User: The target is Matrixin from Catellatospora: MALPAFSVKPYDYNSLWQVPMDRALSAWNVTPTPVWITKSSSAKSIIVAQQYPGKTWFGLYTPHGSKPDRYFDIKLNSLEISKATTNFDKFVQYNLVHELGHALSLIDNPVTSQVSIMKYGVDFNLYYVPQQYDINDVNNYYN
The starting nanobody, numbered sequentially, is: DVQLVESGGGLVQPGGSLRLSCAASESIFKGNTMAWYRQGPGEQRELVAVITSRGFTYYADSVKGRFTISRDNAKNMVYLLMSNLRPEDTAVYYCNRKGGEPWGQGTQVTVSS

This is the structural model for those sequences.
Amino acid sequence: MALPAFSVKPYDYNSLWQVPMDRALSAWNVTPTPVWITKSSSAKSIIVAQQYPGKTWFGLYTPHGSKPDRYFDIKLNSLEISKATTNFDKFVQYNLVHELGHALSLIDNPVTSQVSIMKYGVDFNLYYVPQQYDINDVNNYYN
Amino acid sequence: DVQLVESGGGLVQPGGSLRLSCAASESIFKGNTMAWYRQGPGEQRELVAVITSRGFTYYADSVKGRFTISRDNAKNMVYLLMSNLRPEDTAVYYCNRKGGEPWGQGTQVTVSS
């Protein structure tokens, strides 16, 4: 996104999905960064959790438009997420925190020895919120 | 010791204006995104306005167009210019770095006829 302050269209799920999805937004919003993610019925950006048969990804960020008018969709694959773990709420939160990282211009697999929610293979039972590396990366881009 | 001091609050009529000030320690202020929050009686503290270290600003929808956040990096000061005040703006106003603790005592703003 051109700015770290943006809105997503309100989503309304049962508590199994709603709670960890809302925690993911809060996890970014409480960071010491200019990030401010809100919900607005007029927003173009969406976050959707649904089944995507034949797809193997857990989450997918897709940018639309161009800066400064960029918007996105984030798809959470409920089929693959539900198969992957019994620690469902942390895995949903981790996946959405990770995909929101892409909305904040973060890239996959940064070259660092530090923990980052953008690295593949991170232990999501321990690391399901932005880490100091991610916070610094967002601040370098937007602060 | 004292790291955040909010001031400039008071009693004002609807449609009136106030300018809030925040003196912050260098460790809280320097290089950080700064913010104003407010808390009404029995309510949760809510984010009102944000200013990045580079000076980009963001506002809650409820105050957009009426409030202006600014900073003086030389003095470690943050300001909130409030205009066209409404009774629903009545709250204790706090400043901090975004996501920071501890909090100052805040400054009371009361909008009443």

Expert: All structures and outcomes here are computed, and no experiment supports what they suggest about binding.

User: What does Ser53→Lys + Gly99→Lys do to the nanobody?

Expert: It gives a predicted loss. In CDR2, Lys53 keeps a backbone hydrogen bond to target Asn143 but loses the one serine's side chain makes. In CDR3, Lys99 rests against target Val30 and Pro32, where glycine makes little contact. Either change could be responsible, and the starting design remains the current lead.

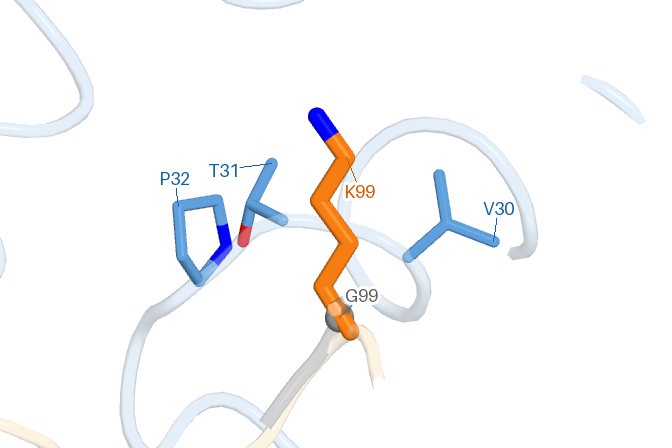
Gly99→Lys beside target Val30, Thr31 and Pro32, with the old side chain gray, the new one orange and target residues blue. In every panel, a dashed line is a polar contact in that particular model; only those that persist from model to model count as bonds in the text.

User: And Thr52→Met, in CDR2?

Expert: The modelled interface deteriorates sharply. Threonine sits against target Pro34 and Asn143, while methionine trades Asn143 for Tyr142. Binder Gly31 and Ser53 also lose their hydrogen bonds to Asn143, suggesting that the longer side chain disturbs the fit around it.

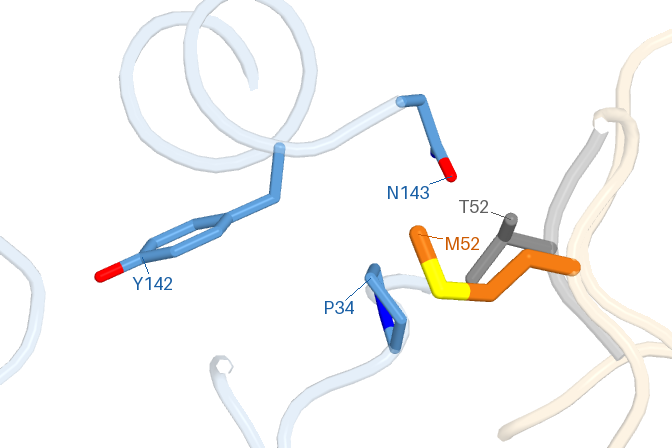
Thr52→Met with target Pro34, Tyr142 and Asn143.

User: How does Lys98→Tyr fare?

Expert: It ranks far lower, with no reliable binding pose. This CDR3 lysine hydrogen-bonds to the backbone of target Asn29, Thr31, Thr33 and Val35. Its charged amino group suits a cluster of carbonyl oxygens, which tyrosine probably cannot satisfy.

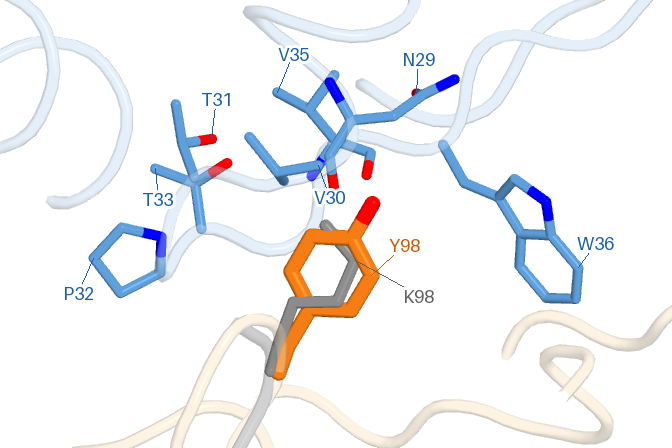
Lys98→Tyr laid onto the current lead's pose, near target Asn29, Thr31, Thr33 and Val35.

User: What about Val50→Pro + Thr52→Asn, both in CDR2?

Expert: That is a large predicted loss. Pro50 still meets target Trp36, while Asn52 leaves Pro34, touches Leu3 and bonds to the Tyr142 backbone. Binder Phe56 gains contact with target Met1 and Leu3, but Ser53 loses its bonds to Asn143. That may outweigh the new contacts, though neither change can be blamed alone.

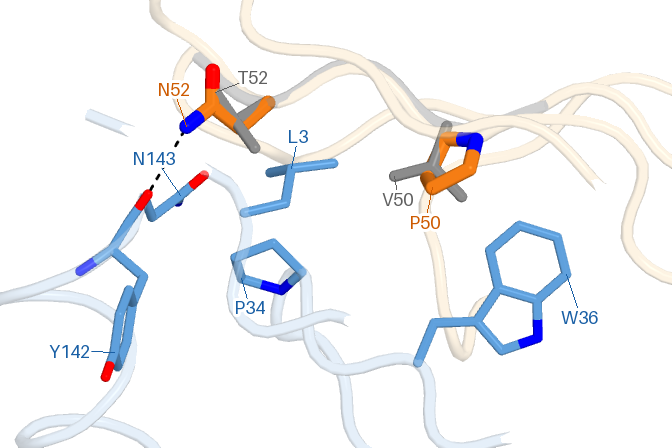
Val50→Pro + Thr52→Asn with target Leu3, Pro34, Trp36, Tyr142 and Asn143.

User: Asn32→Ser + Thr52→His?

Expert: This mutant ranks much lower, and its placement on the target is uncertain. Asn32 in CDR1 only grazes target Asn143, whereas Thr52 fits against both it and Pro34. Crowding by histidine is plausible, but the serine may contribute.

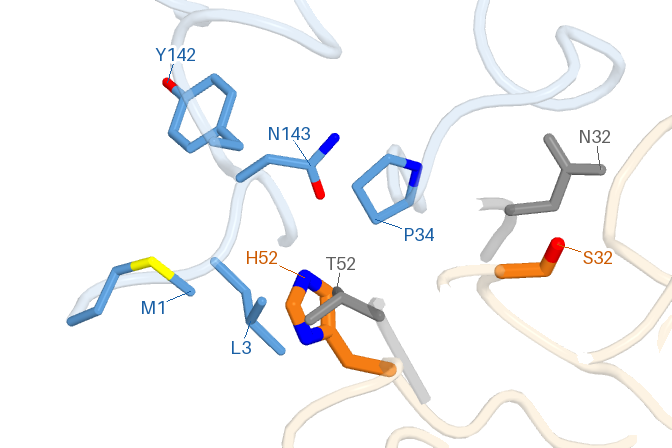
Asn32→Ser + Thr52→His near target Pro34, Tyr142 and Asn143.

User: What happens with Arg54→Pro?

Expert: Predicted binding falls steeply, leaving no dependable pose. Arg54 in CDR2 hydrogen-bonds to the backbone of target Tyr141 and Asn143. Proline cannot donate such bonds and may also distort the loop.

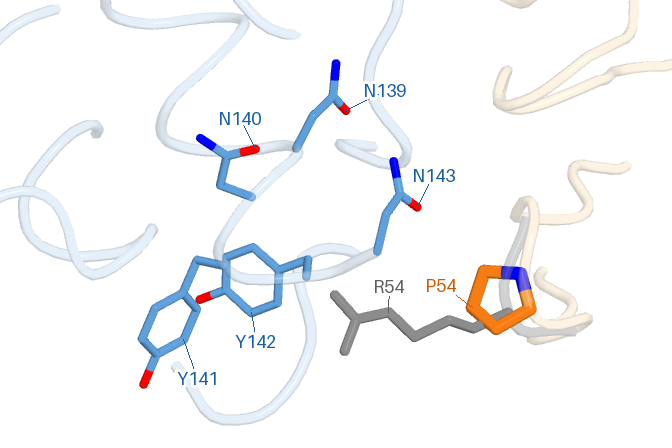
Arg54→Pro beside target Asn139 through Asn143.

User: And Tyr58→Val, further along CDR2?

Expert: The ranking hardly moves. Tyrosine lies across target Leu3, Pro4, Ala5 and Trp36. Valine keeps Ala5 and Trp36, and binder Phe56 picks up Leu3, so the ring seems dispensable. The current lead stays.

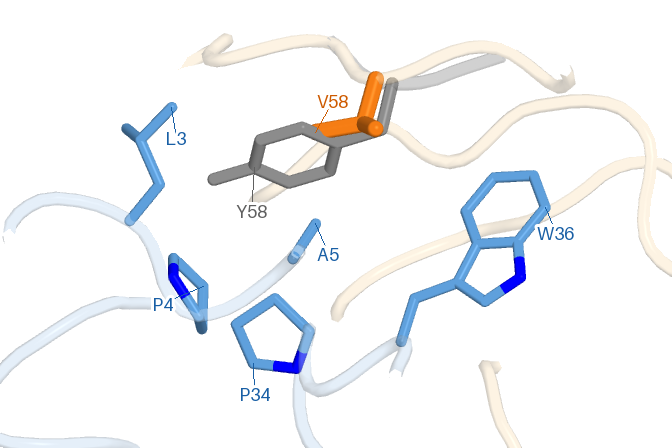
Tyr58→Val with target Leu3, Pro4, Ala5 and Trp36.

User: What does Lys98→Gln give?

Expert: A large predicted loss, without a trustworthy pose. Glutamine can donate hydrogen bonds, but it is shorter and neutral. The target backbone between Asn29 and Val35 apparently needs lysine's reach, its charge or both.

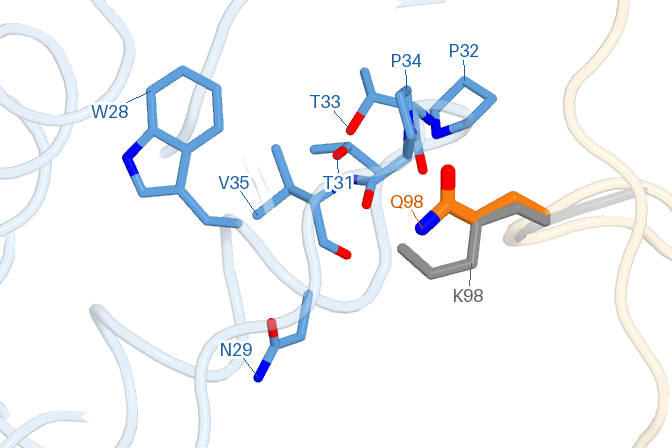
Lys98→Gln laid onto the current lead's pose, near target Asn29, Thr31, Thr33 and Val35.

User: How about Ser53→Ile + Tyr58→Asn?

Expert: The modelled interface improves, making this the current lead. Ile53 keeps the backbone bond to target Asn143 and replaces serine's side-chain bond with packing. Asn58 retains target Leu3 and Trp36 but releases Pro4 and Ala5. Binder Phe56 gains Leu3, while binder Thr33 loses touch with target Thr33. These contacts don't readily explain the gain or show which change supplies it.

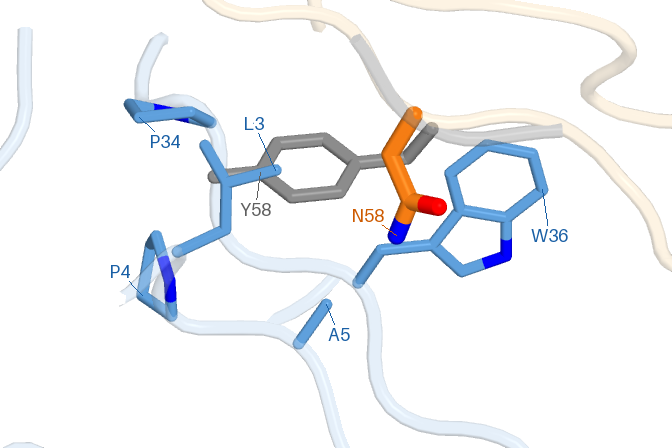
Tyr58→Asn with target Leu3, Pro4, Ala5 and Trp36.

User: What about Phe56→Tyr?

Expert: The prediction is essentially unchanged. Either ring at this CDR2 position leans on target Leu3, and the hydroxyl finds no new partner. Phe56 stays.

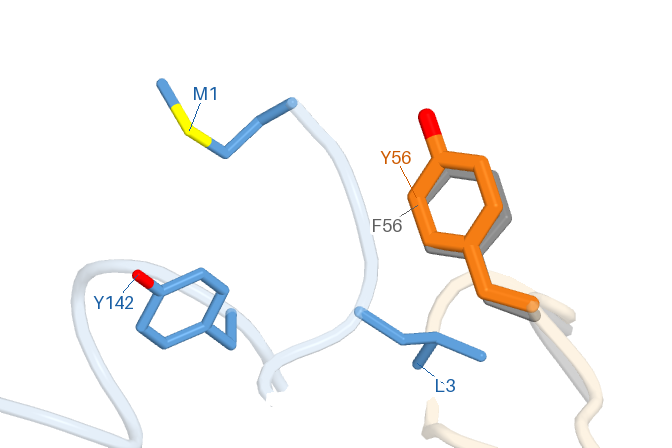
Phe56→Tyr near target Met1, Leu3 and Tyr142.

User: And Thr33→Asn in the binder's CDR1?

Expert: It ranks far below the current lead. Asparagine keeps contact with target Pro34 but exchanges threonine's hydrogen bond to Asn143 for bonds to Asn139 and the Pro32 backbone. Binder Gly31, Thr52 and Ile53 also lose contacts with Asn143. The new bonds seem a poor trade for a close fit around that residue.

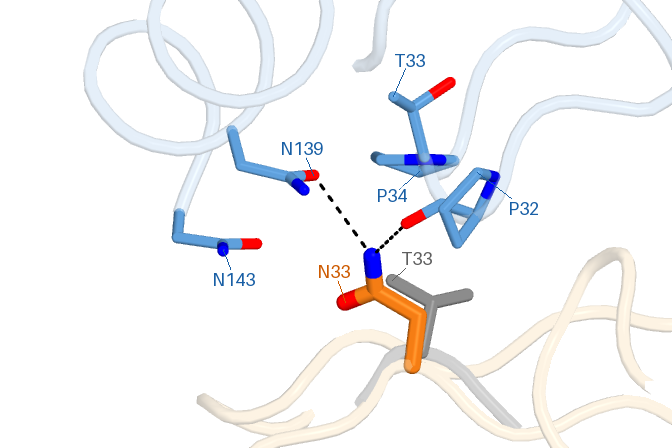
Binder Thr33→Asn with target Pro32, Pro34, Asn139 and Asn143.

User: Phe56→Ala?

Expert: There is no appreciable predicted difference. Even alanine reaches target Leu3, so a ring appears to add little here. The current lead is kept.

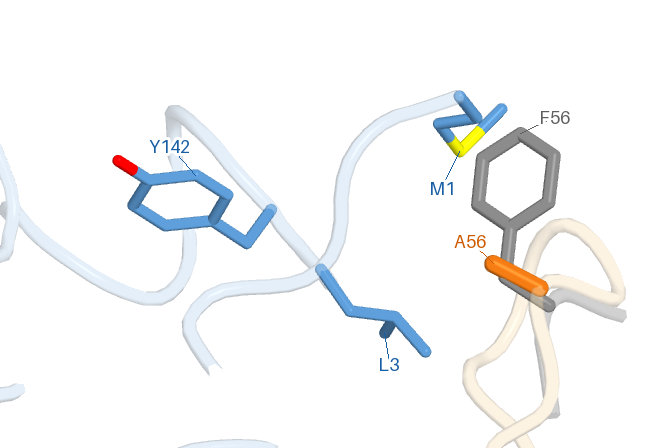
Phe56→Ala near target Met1, Leu3 and Tyr142.

User: What does Val50→Leu do?

Expert: It brings a predicted gain and is carried forward. Valine touches only target Trp36, while leucine reaches Pro34 too. The extra carbon probably fills out the hydrophobic contact with these rings.

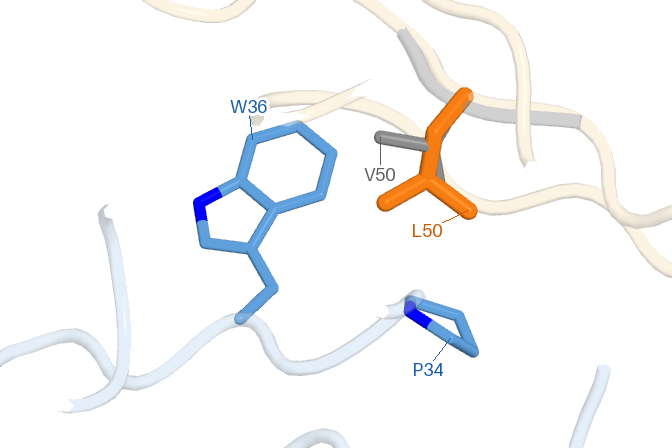
Val50→Leu with target Pro34 and Trp36.

User: And Ile53→Ser?

Expert: This mutant ranks higher and becomes the current lead. Serine's hydroxyl again bonds to the backbone of target Asn143, and binder Thr33 adds a backbone bond to that residue. A small polar side chain seems to suit the spot, which suggests that Asn58 drove the earlier paired gain.

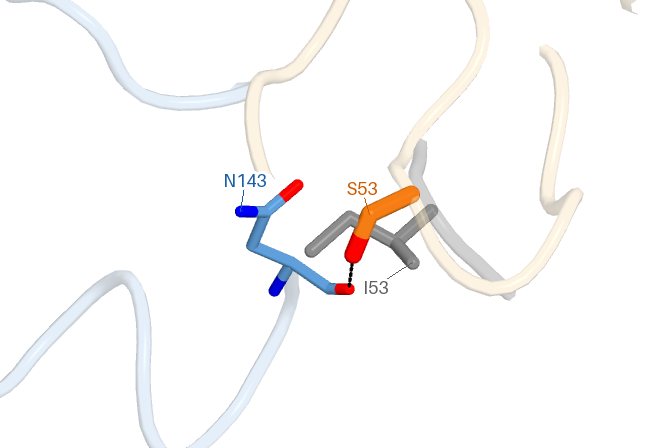
Ile53→Ser beside target Asn143.

User: How does Leu50→Tyr compare?

Expert: The modelled interface deteriorates. Tyrosine keeps target Pro34 and Trp36 and adds a hydrogen bond to the Pro34 backbone, but binder Thr33 loses its contact with that proline. The ring may be too bulky for its surroundings, so Leu50 stays.

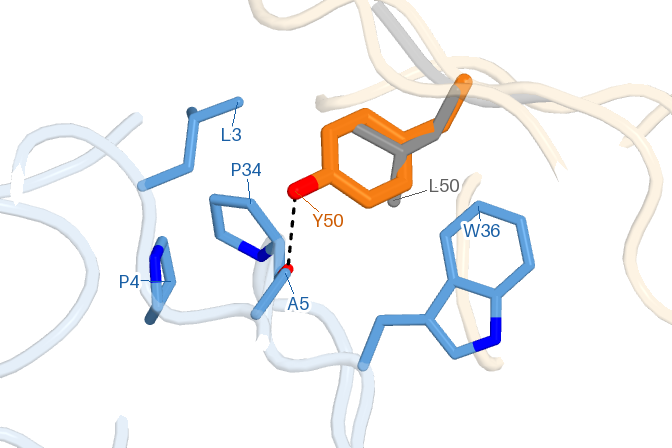
Leu50→Tyr with target Pro34 and Trp36.

User: What about Arg54→Ser?

Expert: It ranks lower. In the current lead, arginine bonds to the backbone of target Asn140 and Asn143. Serine only brushes Asn143, and binder Thr33 loses its backbone bond there. Serine is probably too short to stand in for arginine.

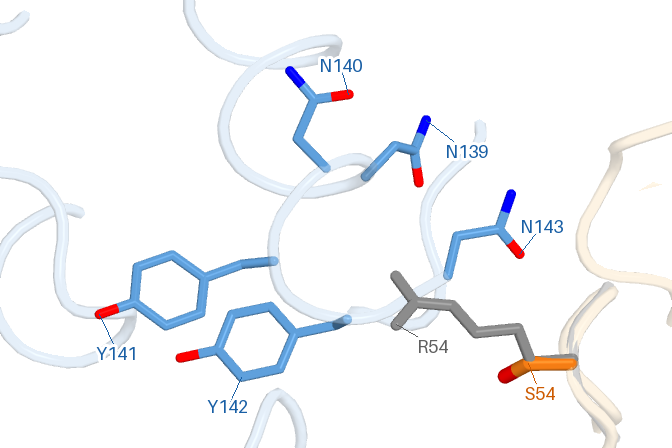
Arg54→Ser beside target Asn139 through Asn143.

User: Leu50→Val + Gly99→Tyr?

Expert: The predicted loss is large. Val50 gives up target Pro34, while Tyr99 settles against Val30. Valine has already ranked below leucine, so it probably explains part of the drop. Bulk at position 99 may add to it, but that change is never tested alone.

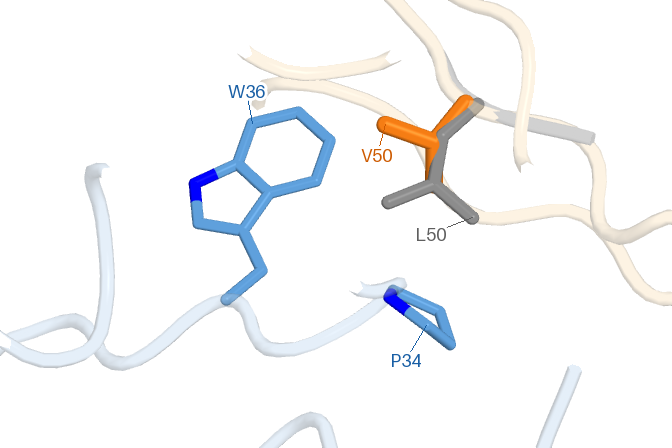
Leu50→Val with target Pro34 and Trp36.

User: And Tyr59→Phe, in CDR2?

Expert: It ranks about level with the current lead, which stays. Both residues only skim target Trp36, and binder Phe56 loses its Leu3 contact at no evident cost.

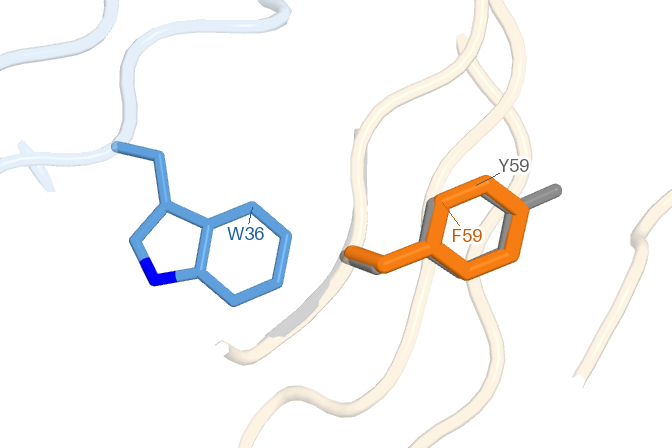
Tyr59→Phe near target Trp36.

User: Which design is best overall?

Expert: The one carrying Val50→Leu + Tyr58→Asn, with position 53 back at serine. It ranks far above the start, and its interface is predicted with confidence.
Its sequence is: DVQLVESGGGLVQPGGSLRLSCAASESIFKGNTMAWYRQGPGEQRELVALITSRGFTNYADSVKGRFTISRDNAKNMVYLLMSNLRPEDTAVYYCNRKGGEPWGQGTQVTVSS

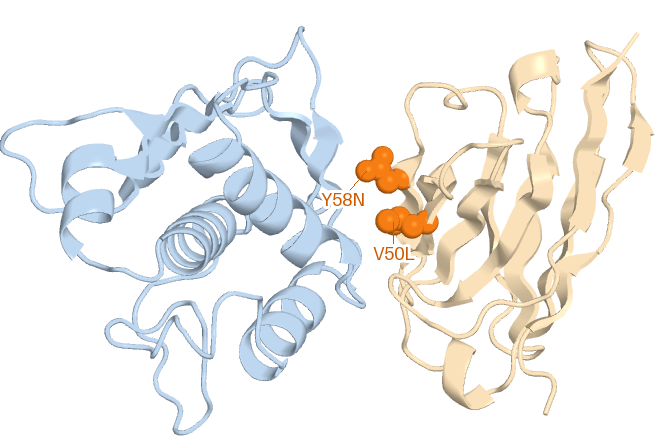
The final complex, with the target pale blue, the binder pale orange and the side chains that differ from the start as orange spheres.

User: What does this target want from a binder?

Expert: The predictions favor a close polar fit around target Asn143, the last residue of the modelled chain. The binder supplies it through the Gly31 backbone, the small hydroxyl-bearing Thr33, Thr52 and Ser53, and the long, positive Arg54. They also favor lysine at binder position 98, reaching the backbone of target Asn29, Thr31, Thr33 and Val35.

Target Pro34 and Trp36 are best served by a medium-sized hydrophobic residue at binder position 50, leucine outranking valine and tyrosine, with framework Leu47 and Ala60 also against Trp36. Asparagine appears to suit binder position 58, though the contacts don't say why, while positions 56 and 59 tolerate the changes tried.

The predictions argue against replacing binder Lys98 or Arg54, or enlarging Thr33 or Thr52. Larger residues at position 99 are doubtful, appearing only in paired mutants that rank lower. Above all, they disfavor new contacts gained at the expense of the hydrogen bonds to target Asn143.